Substitutions in a minibinder against cytochrome b562

The target is cytochrome b562 from Alteromonadales.

Target sequence: MKKLQTLITTAFALGLSMSVLNLATADEKYNHFPSLAAPDLKTALCNLSQYNSKLSDITSKNELSTEDMLKVHELTYTLENALIQLTKDLETMAVELEKVHKASERLDQQTIKTSGEKYASAMQQVFAQTKCN

Starting binder sequence: MESLRELLRELQELIREFLRILREFKKGPLSPDQMKQTVRELNFIFQAIIRQLKKIPEAAEEEKDSD

Backbone model:
Amino acid sequence: MKKLQTLITTAFALGLSMSVLNLATADEKYNHFPSLAAPDLKTALCNLSQYNSKLSDITSKNELSTEDMLKVHELTYTLENALIQLTKDLETMAVELEKVHKASERLDQQTIKTSGEKYASAMQQVFAQTKCN
Amino acid sequence: MESLRELLRELQELIREFLRILREFKKGPLSPDQMKQTVRELNFIFQAIIRQLKKIPEAAEEEKDSD
Repeated sequence: MKKLQTLITTAFALGLSMSVLNLATADEKYNHFPSLAAPDLKTALCNLSQYNSKLSDITSKNELSTEDMLKVHELTYTLENALIQLTKDLETMAVELEKVHKASERLDQQTIKTSGEKYASAMQQVFAQTKCN
Repeated sequence: MESLRELLRELQELIREFLRILREFKKGPLSPDQMKQTVRELNFIFQAIIRQLKKIPEAAEEEKDSD
């Protein structure tokens, strides 16, 4: 009991010091899970799909290790980038669809055409997402 | 048209909730039990987002046929 507690205390102190130094050095020397950019809707949807599998693998465990927590932290950068882009594109689709509805009520053919094209472009990217799975 | 708008609205709300929980996760520190619960919560909402995203092509086909 006392022998085990002494070992735990020593490992904790050394682990903290080495973890801090290793974290700083590791960030400069090797690749972590990459923080994937999501510059458009298609890339955002594909990144979400790929990282869904990785996240699910971790969440299926009954016990989360320190390594699992680090993995989730790394995954969240890519998930956040993709979700922010998806939010922008969904807002644009909703806005353009509402513009088409209002323009049809006032017979504004130019707005129906331009906003309709913006809406259709976003829908094309949604259909392309199905090919990432 | 009404079902596609509702779908887009639901997706936006799910994404906001996911990002809110993710922000709380990043603030740390969390106990191991809190972290496990948070990761499971994130996964549950993320799976809901994915399921709703898969409905967009079907909803778009219904709008196209209605035109």

Every structure here is modelled, and every verdict on binding is a prediction drawn from a modelled interface, not a measurement.

K26I with I50V is expected to weaken binding relative to the starting binder, the first template. Binder K26 forms a salt bridge with target E80, which isoleucine cannot make, while binder I50 only grazes target L48 and N52. The variant cannot be placed reliably, and neither substitution can be blamed alone.

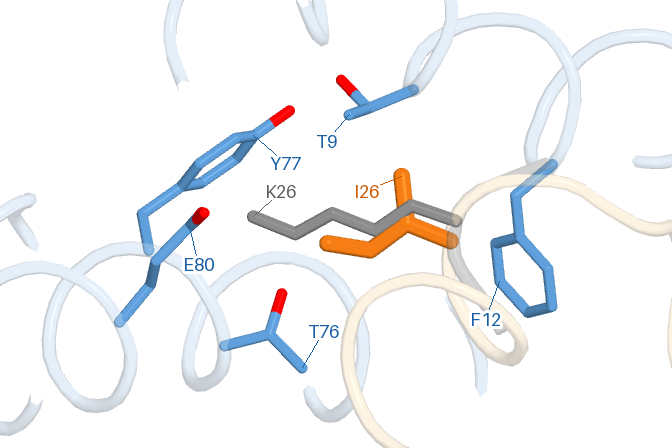
K26I beside target T76, Y77 and E80, with the old side chain gray, the new one orange and target residues blue. Throughout, dashed lines are the polar contacts of just the one model drawn; the text counts only contacts that most of the models share.

If R40Q were made, binding would probably be about the same. Binder R40 hydrogen-bonds to the backbone of target K61. Glutamine can also donate hydrogen bonds, but the variant's position is too uncertain to say whether it does. The template is unchanged.

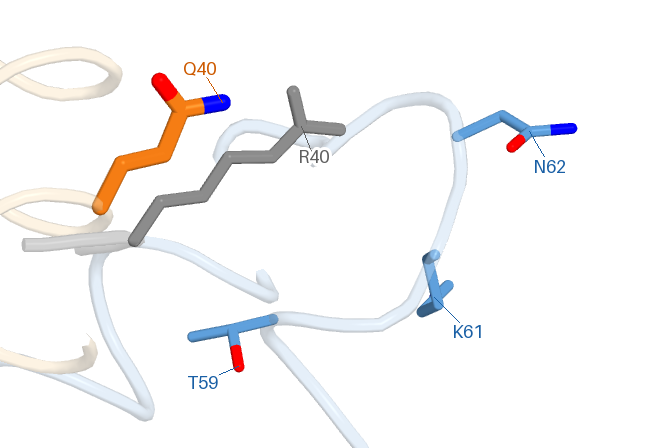
R40Q near target T59, K61 and N62.

As far as predicted binding goes, K36W with V39F is detrimental. Binder K36 rests against target L64, and binder V39 fits among target T59, L64 and V72. Two aromatic rings may crowd this patch, though no dependable pose is available to confirm it.

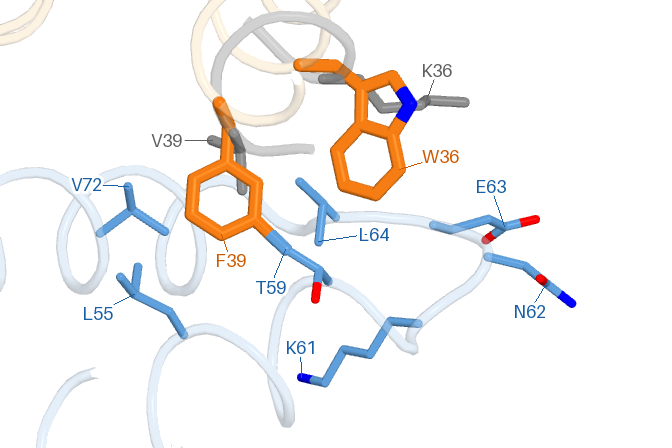
V39F and K36W near target T59, L64 and V72.

The design with L11T and I56V is classed as affinity-reducing in the prediction. Binder L11 contacts target L90, and binder I56 contacts target M123 and V126. Both substitutions remove nonpolar surface, a plausible cost, but the new contacts cannot be modelled with confidence.

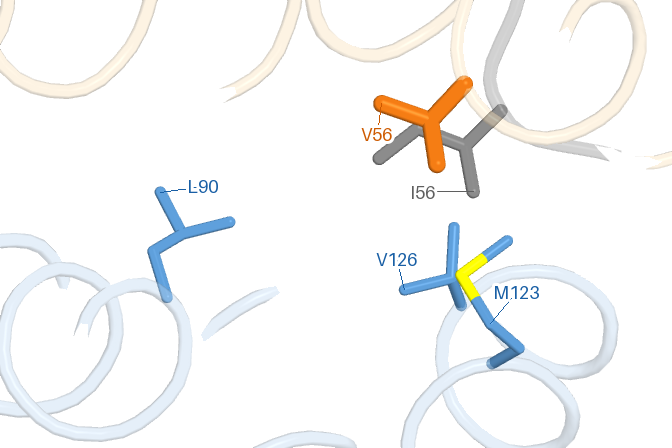
I56V near target L90, M123 and V126.

Q12H, compared with the template, is predicted to reduce affinity. Binder Q12 lies along target L90 and E91. A rigid ring may fit there less well than an amide, although the variant's placement is unresolved.

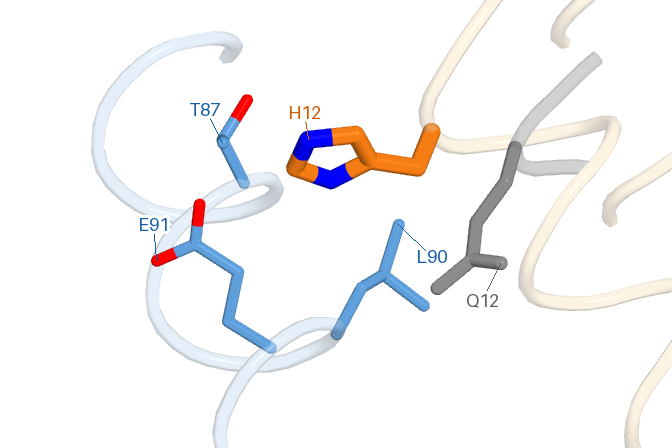
Q12H near target T87, L90 and E91.

The design carrying Q47S is modelled as binding more weakly than the template. Binder Q47 hydrogen-bonds to target N52 and S56. Serine is probably too short to do the same, but this model also leaves the binder's position in doubt.

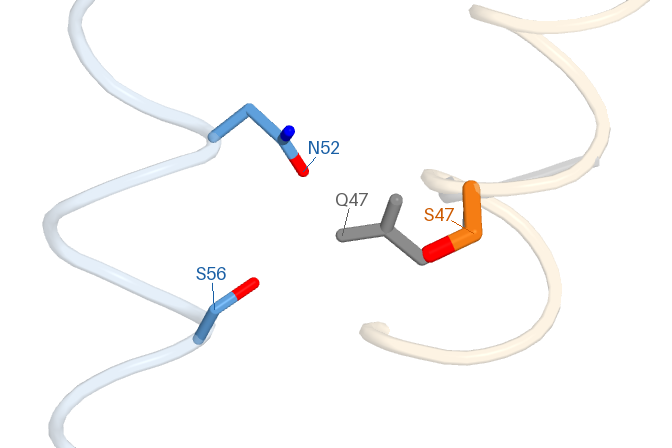
Q47S near target N52 and S56, with the variant laid onto the earlier design's pose.

I15A is expected to improve binding, and it enters the template. Binder I15 presses against target L83 and L86, whereas alanine only brushes target L83 and T87. Elsewhere, binder N43 gains contact with target L55. The lost packing does not explain the improvement; perhaps a smaller side chain lets the helices settle more comfortably.

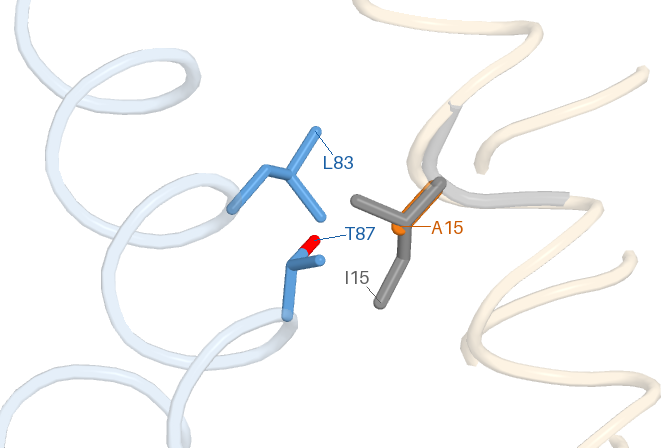
I15A near target L83 and T87, with the old binder laid onto the new pose.

If K26R were made, binding would probably improve, so it is carried forward. Arginine keeps the lysine's salt bridge to target E80 and contact with Y77, and also reaches target H73 and T76. The pose shifts, trading several packing contacts and giving binder R23 its own salt bridge to E80. The broad guanidinium group seems to suit a site offering both an acid and aromatic rings.

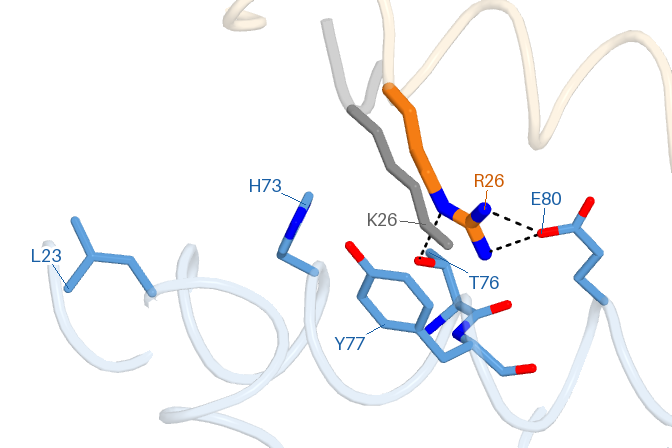
K26R near target H73, T76, Y77 and E80.

For predicted binding, L42I is neutral and is not kept. Binder L42 skims target N52 and L55. Isoleucine meets L55 more fully, but binder F18 loses contact with target N52, and the changes may offset each other.

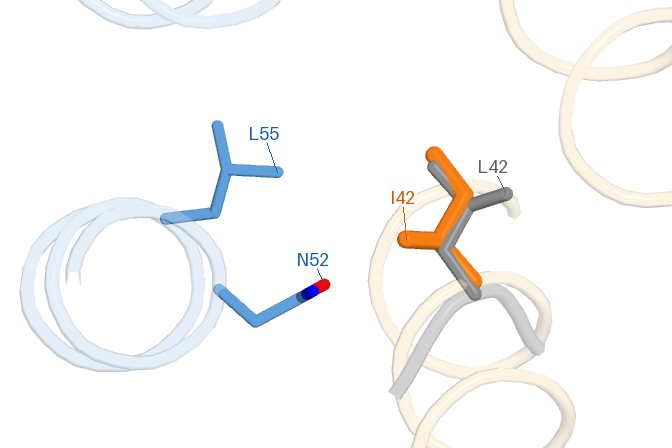
L42I near target N52 and L55.

The prediction classes L4Y with R26N as affinity-reducing. Binder Y4 keeps the leucine's contact with target L97 and adds Y119. Binder N26, short and uncharged, gives up the salt bridge and Y77, remaining only at the fringe of target H73, T76 and E80. That loss is the likelier cause, though the substitutions are not tested separately.

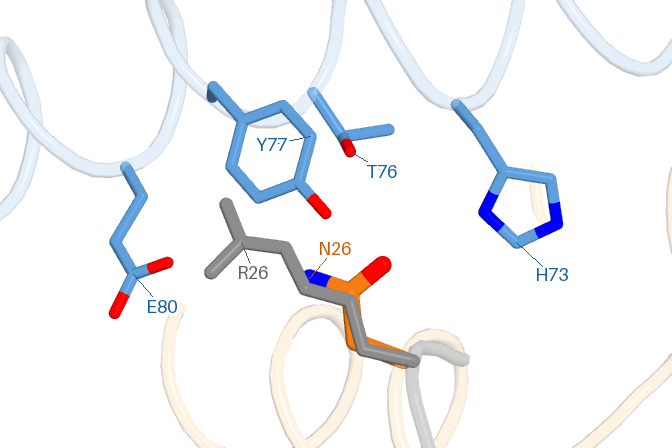
R26N near target H73, T76, Y77 and E80.

M1W with P32E, compared with the template, is predicted to reduce affinity sharply. Tryptophan touches target L97 and H101, as methionine does, while glutamate keeps the proline's contact with target M69 but loses L64. The pose moves: binder K36 gains a salt bridge to target E63, and binder R23 loses its bridge to target E80. This rearrangement may underlie the drop, but it cannot be assigned to either substitution.

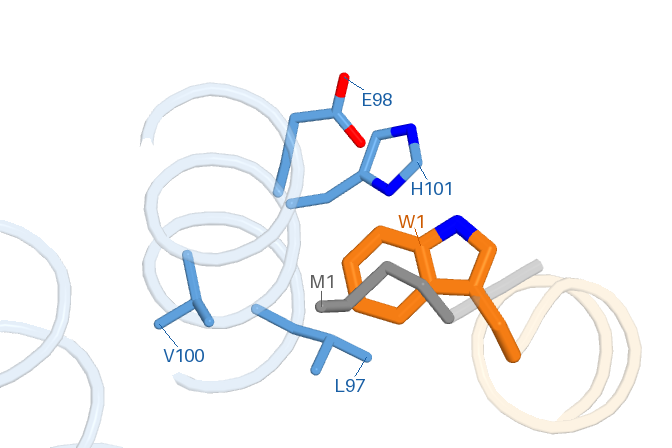
M1W near target L97, E98, V100 and H101.

The design with L19I and M35S is modelled as binding more strongly and becomes the template. At binder position 19, isoleucine keeps target L83 and exchanges E80 for I84, a better chemical match for a nonpolar side chain. At position 35, serine keeps target M69 but loses V72. The pose shifts, bringing binder Q12, R16 and F18 against target E91, T87 and L79, respectively, while other contacts lapse. The gain belongs to the pair.

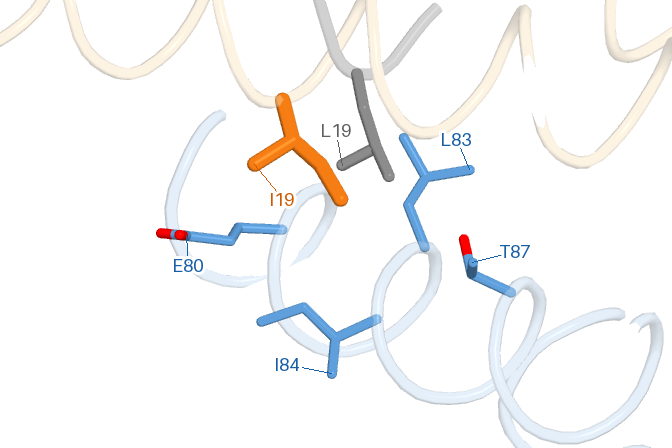
L19I near target E80, L83, I84 and T87.

R23E is expected to weaken binding greatly. The salt bridge from binder R23 to target E80 gives way to two negative charges close together, and binder F25 and R26 both lose contact with target H73. Repulsion in place of attraction is the most plausible explanation.

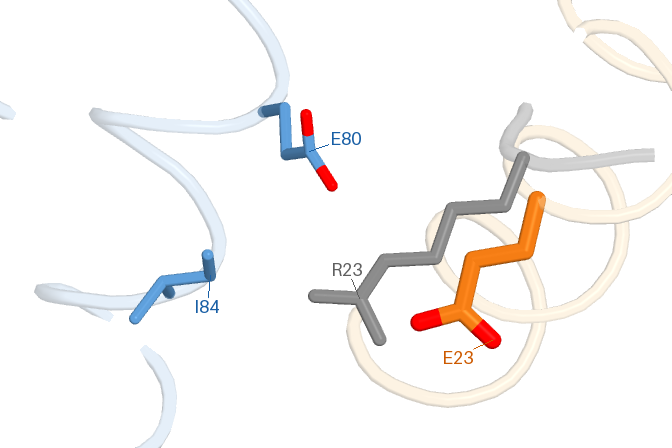
R23E near target E80 and I84.

If N43G and I50M were made together, binding would probably improve, and both join the template. Glycine surrenders the asparagine's hydrogen bond to target T59. Methionine lies against target L48 and N52, where isoleucine only grazes N52. Binder F18 and R40 gain contact with target L55 and L64, respectively, while binder Q47 loses its bond to target S56. The added packing may outweigh the lost hydrogen bonds, though neither substitution is isolated.

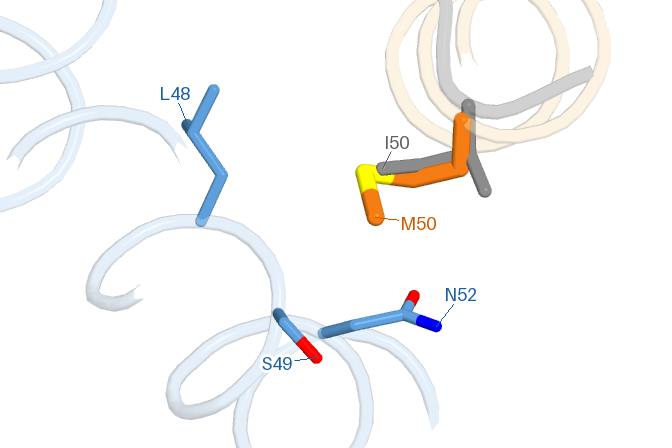
I50M near target L48, S49 and N52.

In terms of predicted binding, L8I with L22I is detrimental. Binder position 8 keeps target M93 but trades A94 for L90, and position 22 still meets target T76 and E80. Binder R26 loses a hydrogen bond to the backbone of target T76, but others form elsewhere, so the contacts give no clear explanation. Isoleucine's branch near the backbone may fit less well at one or both positions.

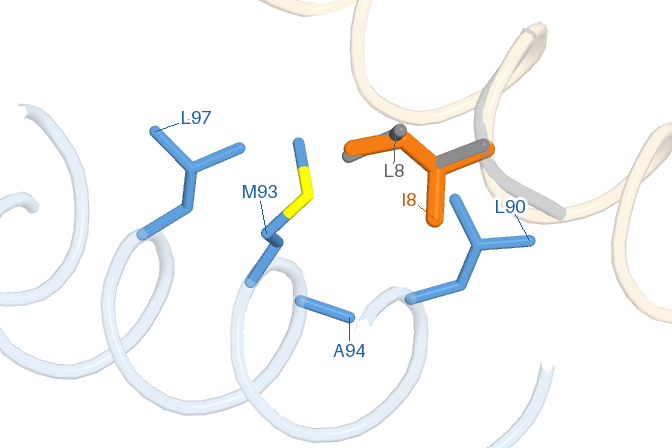
L8I near target L90, M93, A94 and L97, with the old binder laid onto the new pose.

Q12N with K36R is classed as affinity-neutral in the prediction and is not adopted. Binder N12 keeps target L90, loses E91 and hydrogen-bonds to the backbone of target T87. Binder R36 keeps target L64 but loses M69. Gains and losses appear to balance.

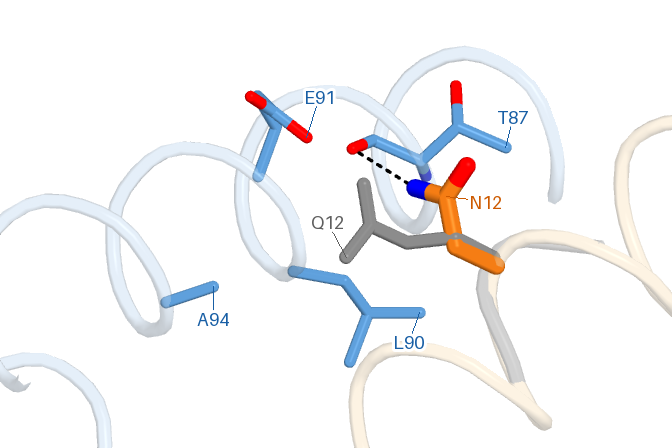
Q12N near target T87, L90, E91 and A94.

The best design carries I15A, L19I, K26R, M35S, N43G and I50M. It has a confidently modelled interface and is predicted to bind far better than the starting binder.

Final binder sequence: MESLRELLRELQELAREFIRILREFRKGPLSPDQSKQTVRELGFIFQAIMRQLKKIPEAAEEEKDSD

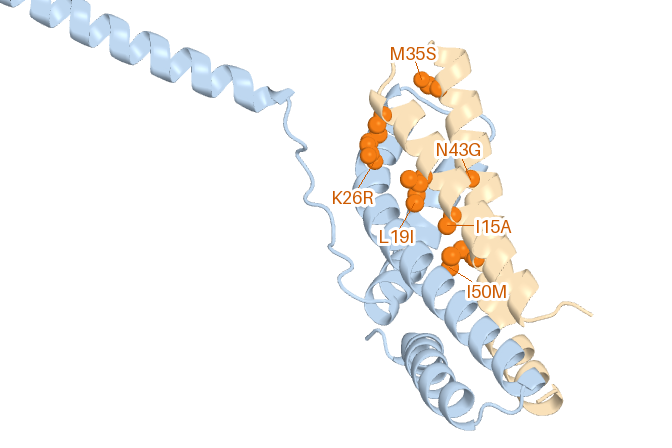
The final complex, with the target pale blue, the binder pale orange and side chains that differ from the start as orange spheres.

Against this target, the predictions favor two binder helices covering a long, largely nonpolar surface. On the first, binder L4, L8, L11, F18 and I19 meet target residues including L97, M93, L90, L79 and L83. On the second, binder V39, F46, M50, L53 and I56 cover target L64, L55, L48, L45 and M123. More bulk is not always preferred: alanine is favored over isoleucine at binder position 15, and designs with smaller residues at 35 and 43 fare well, though only alongside other substitutions.

The clearest polar preference is for positive charge around target E80, supplied by arginines at binder positions 23 and 26. Binder R5 also pairs with target E98, and glutamine is favored over serine at binder position 47, opposite target N52. The predictions argue most directly against an acid at binder position 23, and also against histidine at 12. Less certainly, because the substitutions come in pairs, they disfavor an uncharged residue at 26, aromatic rings at 36 and 39, smaller residues at 11 and 56, and isoleucines at 8 and 22.